A phenylalanine on a strand of the target, flanked by a lysine and an isoleucine, offers a binder both an aromatic ring and backbone groups for hydrogen bonding. The target is a DUF5615 domain-containing protein from the Patescibacteria group.

Target sequence: MKRCKLLLDENLPPRTKFTRLNNRFNIKHIVHDYHKSGISDREIFKVAERQERIILTLNERDFIGNSRRKSGLIGLSPNLSTEDIDKKVTSILTKHKKCYLIGKFIHVGKNNL

Starting design, a 91-residue minibinder: MTQKELLKFFADFYDGGEPIDGWALLSALEKAEKKVPKSQKPVVRRMRRIIMEGLEAEEAVKLLKKELEKLDKKSIKILGELLEEVKKKAQ

In silico complex, binder last:
Amino acid sequence: MKRCKLLLDENLPPRTKFTRLNNRFNIKHIVHDYHKSGISDREIFKVAERQERIILTLNERDFIGNSRRKSGLIGLSPNLSTEDIDKKVTSILTKHKKCYLIGKFIHVGKNNL
Amino acid sequence: MTQKELLKFFADFYDGGEPIDGWALLSALEKAEKKVPKSQKPVVRRMRRIIMEGLEAEEAVKLLKKELEKLDKKSIKILGELLEEVKKKAQ
Repeated sequence: MKRCKLLLDENLPPRTKFTRLNNRFNIKHIVHDYHKSGISDREIFKVAERQERIILTLNERDFIGNSRRKSGLIGLSPNLSTEDIDKKVTSILTKHKKCYLIGKFIHVGKNNL
Repeated sequence: MTQKELLKFFADFYDGGEPIDGWALLSALEKAEKKVPKSQKPVVRRMRRIIMEGLEAEEAVKLLKKELEKLDKKSIKILGELLEEVKKKAQ
């Protein structure tokens, strides 16, 4: 069974700030782990697709309009703290052993869970 | 679904319990636009655009409520049937 893998958008903190996610899931940051700053959302989608990663982003509108959706997208409310993101996304990803979010677009807000 | 249930569905997309697939939601809105009467197509098109803007939940739901209020009963039924399938897949 494949667990979800994440690609963190450049506006998010490094993966080590997401202790729960980083300990349980394969997560990479587009800038801090792949050293790709300032690249287009289309190029971010290509990285995510090649790596079979779901994109985690504070700016979902940047991805919706150009959307390539085979890997998936999690849009985050900017009102969430790093701790809230870590808790909520970890909870969402652990609902099923197999990654059920491949090819999906979901939104995570304050009241999820 | 009723108008009230549709509004709850959209609120649940942004902040609900079980995740609703936004790609399926956007696709359902495209299909609904094709099926509703010509006079109603701009309303459904604006609803899809609201979701594509990536707005904060409260702002998006407020705007979607205003558009839902513009839909006639036939269009509500069409949209409700399409979104019921999206809701079932979230379970």

All structures and effects on binding here are computed, not measured. At the start, binder D21 and G22 hydrogen-bond to that phenylalanine, target F105, while binder F13 and W23 rest against it. Replacements are always in the binder, and each step begins from the best design so far.

Problem: What does Y14L do in the first helix?

Solution: The modelled interface is about as good as before, so the starting design stays. Tyrosine lies against target H107, whereas leucine reaches it through a backbone hydrogen bond. Binder F13 and D15 gain contacts while E56 loses its bonds to target S77 and N79, so gains and losses may cancel.

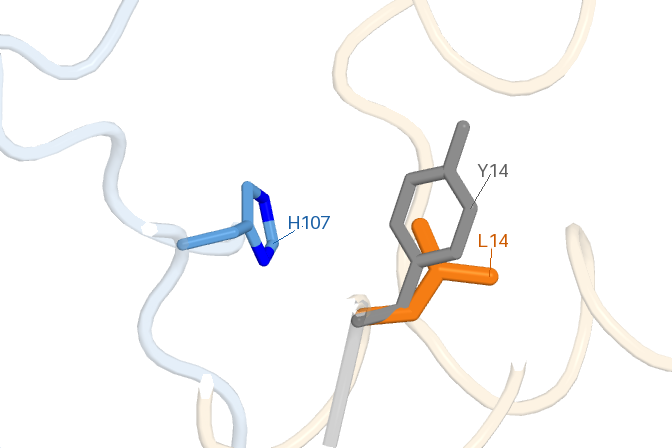
Y14L beside target H107, with the old side chain gray, the new one orange and target residues blue. Here and below, any dashes link polar atoms that lie close in one sampled model; the text counts only contacts that most of the models share.

Problem: How does L25I, in the second helix, fare?

Solution: It scores far above the start and is carried forward. Neither side chain keeps a contact with the target. Elsewhere, binder F13 meets target H107 and D15 bonds to the target backbone at N111 and N112, while W23 leaves target I64. Isoleucine branches nearer the backbone and may adjust the binder's own packing, an indirect effect.

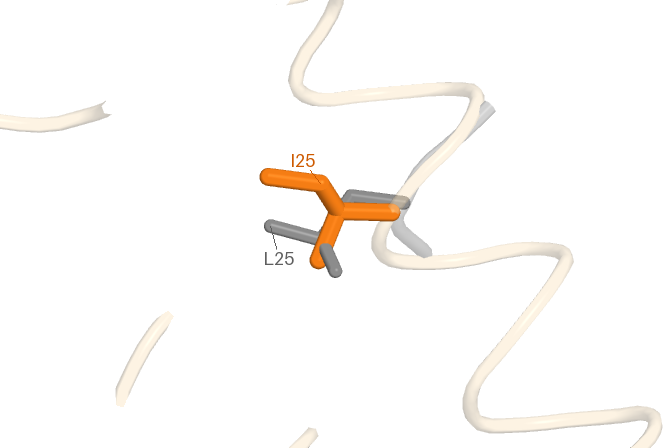
L25I, with no target residue near enough to draw.

Problem: What follows from V61I in the fourth helix?

Solution: The design scores about level, and valine stays. Valine grazes target L113, while the larger isoleucine finds no lasting contact. Binder D15 loses its bond to target N112 at no evident cost.

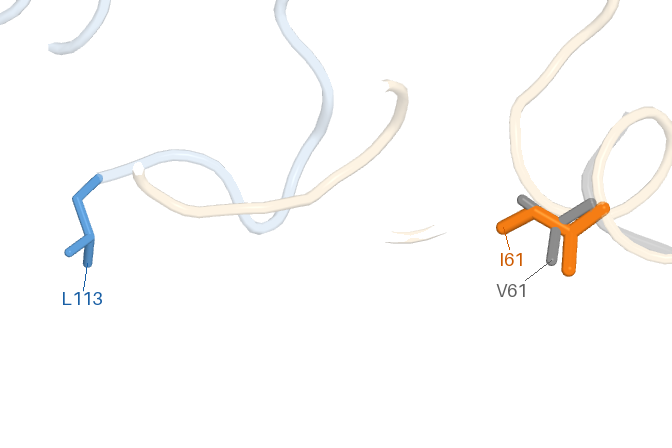
V61I beside target L113.

Problem: What happens with F13Q and P19M together?

Solution: The design is far less likely to bind, by the model, and is dropped. Binder F13 normally leans on target F105 and H107, and P19 on target Y100 and I106. The variant cannot be placed reliably, so its contacts are unknown. Losing an aromatic ring or loosening the loop could each be responsible.

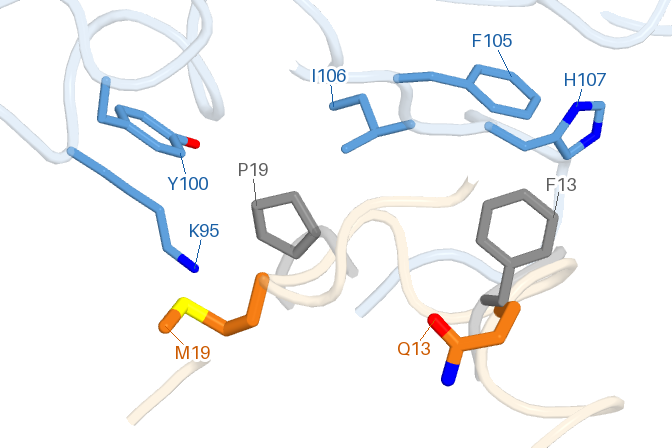
F13Q and P19M with target K95, Y100, F105, I106 and H107.

Problem: How does the interface respond to W23R with V61F?

Solution: The modelled interaction gets much weaker, and neither is kept. Binder W23 spreads across target R69, G72, L73 and G103 to F105. Arginine keeps the last stretch and bonds to the target backbone at S71 and G103, but gives up the rest. Binder F61 does reach target L113. Losing the broad tryptophan ring is a plausible cause, though this pair cannot isolate it.

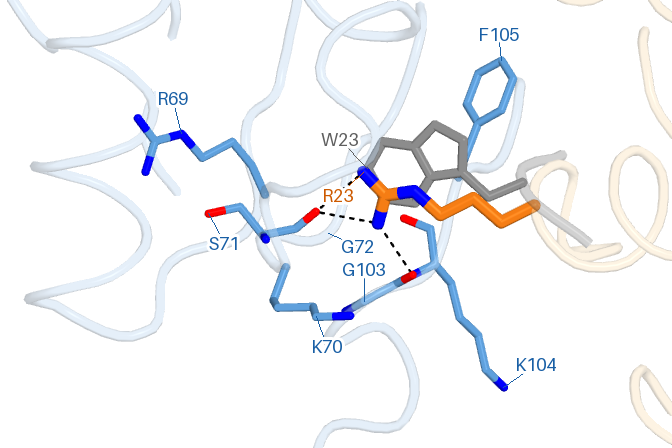
W23R among target R69 to G72 and G103 to F105.

Problem: What comes of two tryptophans, Y14W and I20W?

Solution: The pair scores far below the best design so far and is set aside. Position 14 still meets target H107, and position 20 still only skims target F105 and I106. Binder F13 gains target I106 and D15 loses its bond to target N112, shifts too modest to explain the fall.

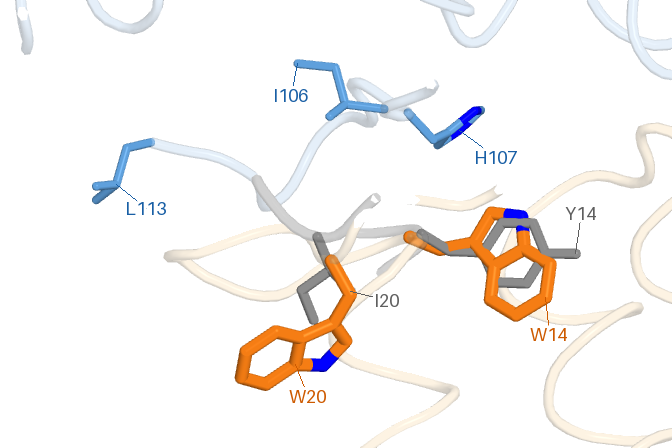
Y14W and I20W with target I106, H107 and L113.

Problem: What is the effect of E18P with S27D?

Solution: The modelled interface improves, and both are carried forward. Proline gives up the salt bridge from binder E18 to target K95, while aspartate forms one with target R69, where serine had no stable contact. Binder P19 shifts from target Y100 to I92. The new charge pair, a stiffer loop or both may account for the gain.

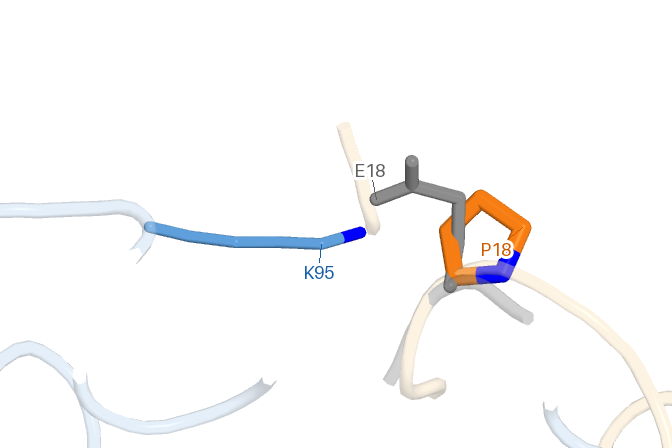
E18P beside target K95.

Problem: How do the loop replacements D21P and G54A turn out?

Solution: Predicted binding falls steeply, leaving no dependable placement, and both are discarded. Binder D21 had rested on target K104 and bonded to the F105 backbone, while G54 lay lightly by target E60, R61 and I64. Proline lacks both a carboxylate and an amide hydrogen, and alanine restricts a turn more than glycine, so either could disturb the fit.

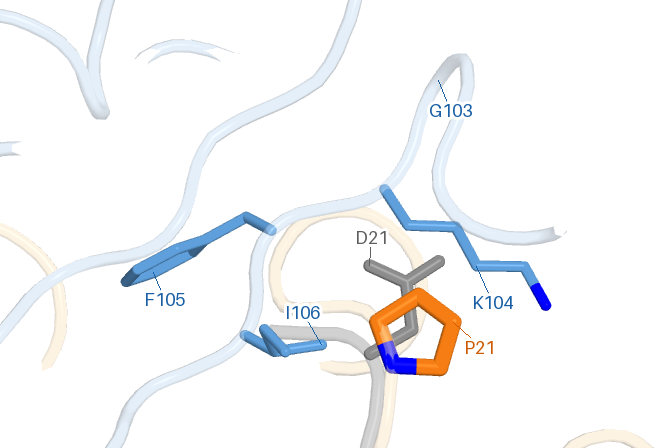
D21P laid onto the earlier design's pose, with target G103 to I106.

Problem: Where do D15T and G54Q leave the design?

Solution: It scores below the best design so far, which stands. Threonine trades aspartate's bonds to the target backbone at K110 and N111 for a backbone bond to target G109 and contact with L113. Glutamine newly engages target L58 to R61, while binder P19 slides from target I92 and I106 toward K95 and Y100. New contacts need not mean a better predicted fit.

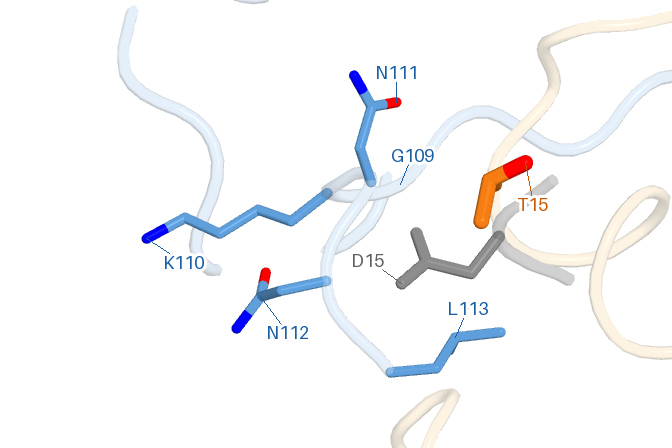
D15T with target G109 to L113.

Problem: What does P19G do on its own?

Solution: The modelled interface deteriorates, so proline stays at this step. Its ring sits against target I92 and I106, whereas glycine only brushes I106. Binder D15 and E56 also lose hydrogen bonds to target N111 and S77, respectively. In this background, the added flexibility apparently brings too little in return.

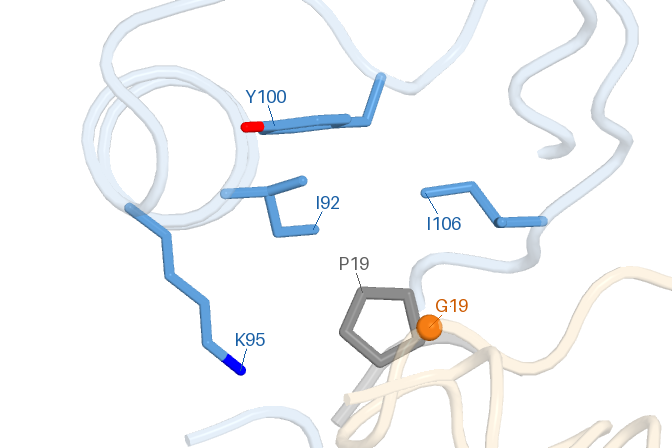
P19G with target I92, K95, Y100 and I106.

Problem: What about Y14W combined with E56Y?

Solution: By the model, this design is less likely to bind, and it is not kept. Tryptophan retains target H107 and adds a backbone bond to target G109. Tyrosine stays against target P78 but lacks glutamate's bond to target S77. Both designs containing Y14W fare poorly, which hints at unwelcome bulk, although each has a second replacement.

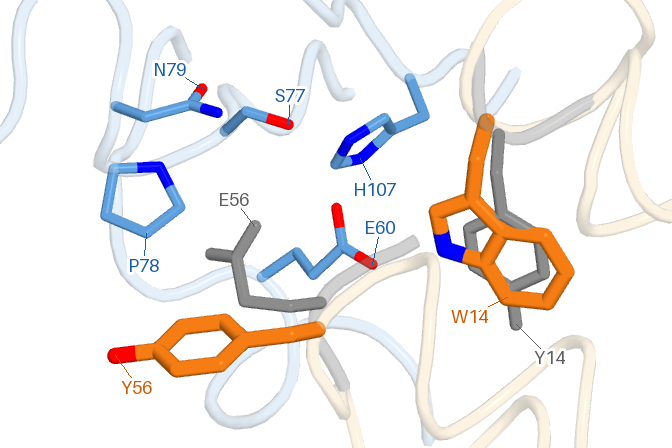
Y14W and E56Y with target E60, S77, P78, N79 and H107.

Problem: How does the design take I51Y with E56T?

Solution: It scores far below the best design so far and is dropped. Beforehand, binder I51 just reaches target I64, and E56 engages target S77 and P78. Afterwards the predicted arrangement is too uncertain to read. A bulky ring in the third helix or a branched residue in the following loop might be the cause.

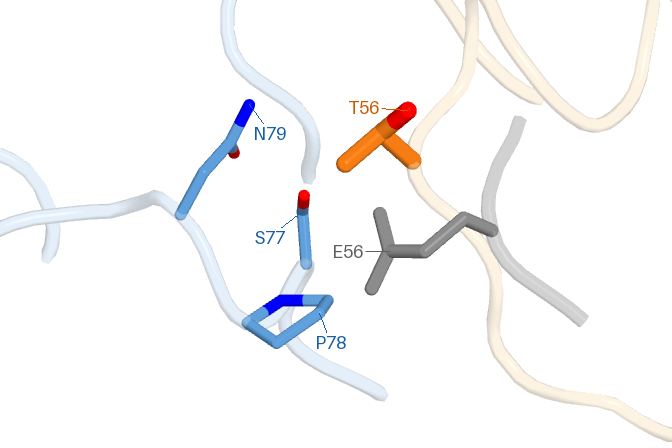
E56T with target S77, P78 and N79.

Problem: What results from G16T and M52H?

Solution: The modelled interaction is essentially unchanged, and neither is adopted. Threonine, like glycine, makes only glancing contact near target N111. Histidine keeps methionine's contact with target I64 but not G65. Both positions seem to allow some variation here.

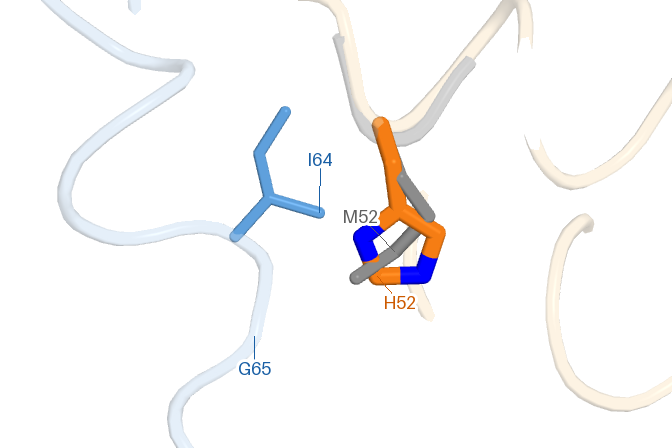
M52H beside target I64 and G65.

Problem: What does the charge reversal K31E do?

Solution: Predicted binding holds about steady, and lysine stays. Neither residue settles against the target from this part of the second helix, which probably explains the indifference.

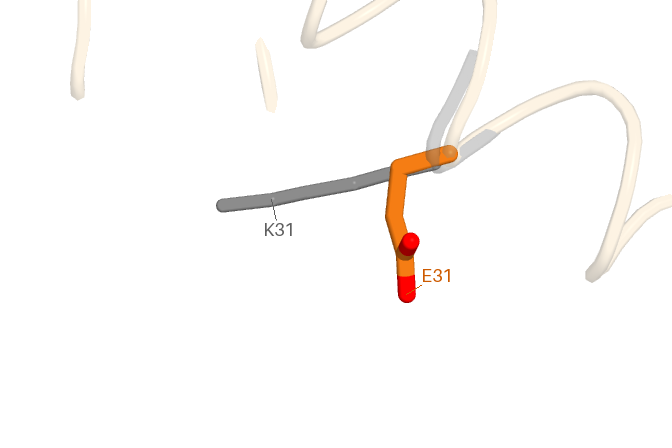
K31E, with no target residue within drawing range.

Problem: What happens when P19G is paired with E56P?

Solution: The modelled interaction gets stronger, and both are carried forward. Proline keeps the contact with target P78 without glutamate's bond to S77. Glycine again surrenders packing against target I92 and I106, but now binder D15 leaves target N111 for a salt bridge with target K88, and binder D15 and G16 pair their backbones with target G109 and H107. Since P19G alone hurts this same design, E56P appears to make the difference, either by itself or in cooperation with the glycine.

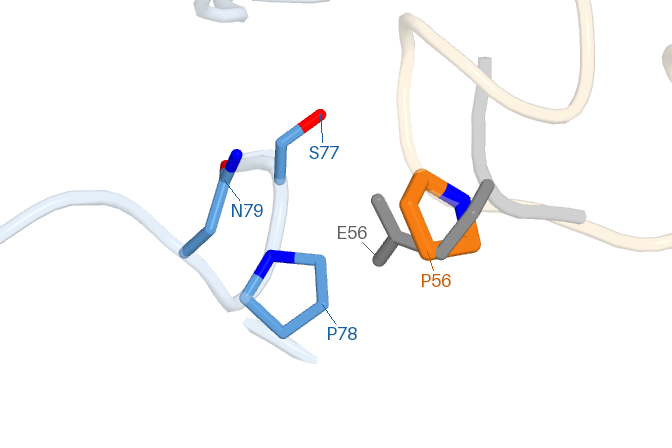
E56P with target S77, P78 and N79.

Problem: How do A11E and D21S fare together?

Solution: The modelled interface deteriorates sharply, and the pair is rejected. Serine preserves aspartate's contacts with target K104 and F105, and position 11 remains at the fringe of target L113. However, binder D15 loses its links to target K88 and G109, and binder A57 its bond to target S77. Removing negative charge near target K104, or adding it to the first helix, could be responsible.

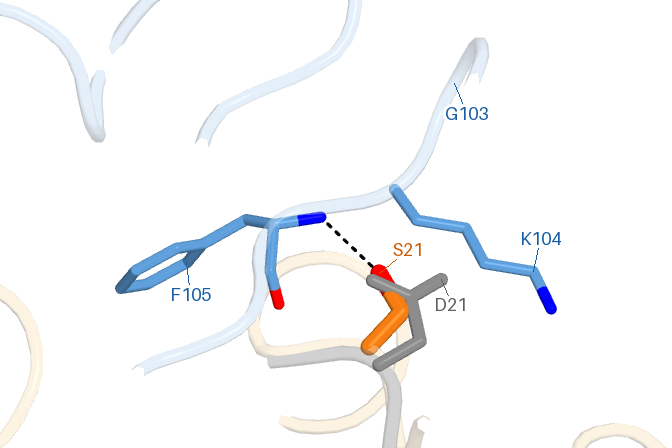
D21S with target G103, K104 and F105.

Problem: What is the outcome of Y14M?

Solution: It scores below the best design so far, so tyrosine remains. Methionine keeps both the contact with target H107 and the backbone bond to G109. Farther off, binder W23 shifts, losing its hydrogen bond to target I64 and its contact with G103. The local contacts do not explain the decline, and the earlier tolerance of leucine argues against a strict need for a ring.

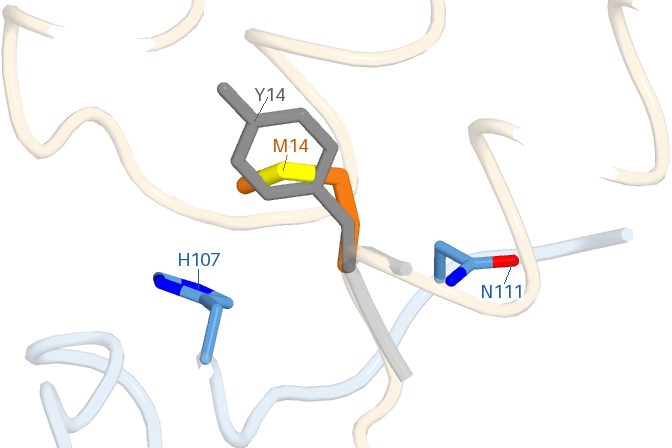
Y14M with target H107 and N111.

Problem: What do G17V and D21L do to the interface?

Solution: The design becomes much less likely to bind, by the model, and is discarded. Valine loses glycine's backbone bond to target K95. Leucine still lies along target K104 but no longer bonds to F105, and binder D15 lets go of target K88 and G109. Either hydrophobic side chain may distort a loop held by polar contacts.

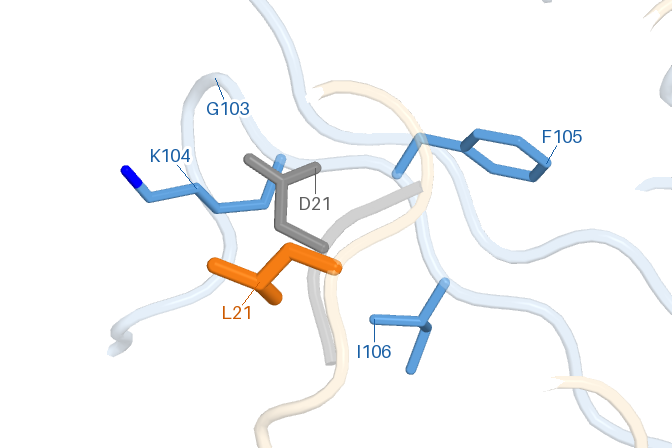
D21L with target G103 to I106.

Problem: How do K89R and Q91I, at the binder's C-terminus, perform?

Solution: The modelled interaction weakens, and neither is retained. Arginine loses lysine's faint contact with target K104. Where glutamine grazed target H96, isoleucine meets target Y100 and bonds through its backbone to K95. Meanwhile binder D15, G16 and P56 lose their holds on target K88, H107 and P78, suggesting that the tail attaches at the expense of the main interface.

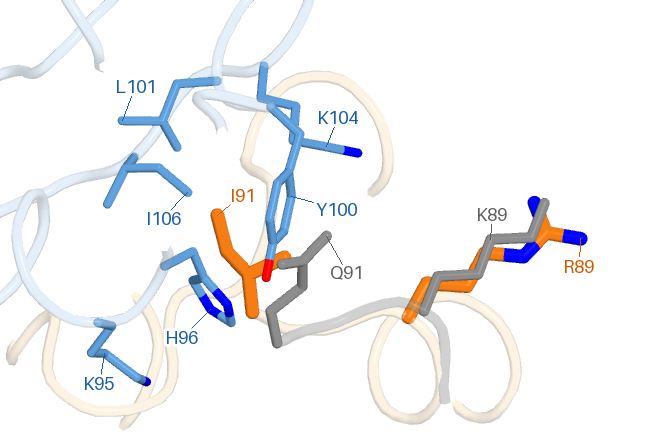
K89R and Q91I with target K95, H96, Y100 and K104.

The best design overall comes from step 15. It carries E18P, P19G, L25I, S27D and E56P, scores far above the start and has a confidently predicted interface.

Final sequence: MTQKELLKFFADFYDGGPGIDGWAILDALEKAEKKVPKSQKPVVRRMRRIIMEGLPAEEAVKLLKKELEKLDKKSIKILGELLEEVKKKAQ

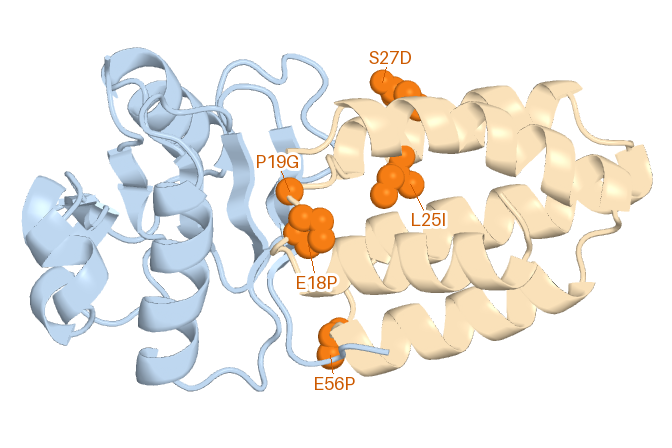
The whole final complex, with the target pale blue, the binder pale orange and side chains that differ from the start as orange spheres.

The predictions favor a binder that follows the target backbone from F105 to G109, hydrogen-bonding through binder Y14, D15, G16, D21 and G22. Aromatic side chains flank these bonds: binder F13 and Y14 against target H107, and W23 between target R69, L73 and F105. Aspartates at binder positions 15 and 27 pair with target K88 and R69, while hydrophobic binder M52 covers target I64, and binder L7 and V61 cover target L113.

They also favor residues that probably shape the binder itself: isoleucine at 25, the only replacement to bring a large gain alone, and proline at 56 against target P78, accompanied by glycine at 19. Proline at 18 is favored in company with aspartate at 27.

The predictions argue against replacing binder F13, D15, D21 or W23, though that evidence comes entirely from paired replacements. They also disfavor methionine at 14, probably tryptophan there too, and extra contacts at the edge that come with losses along the central strand.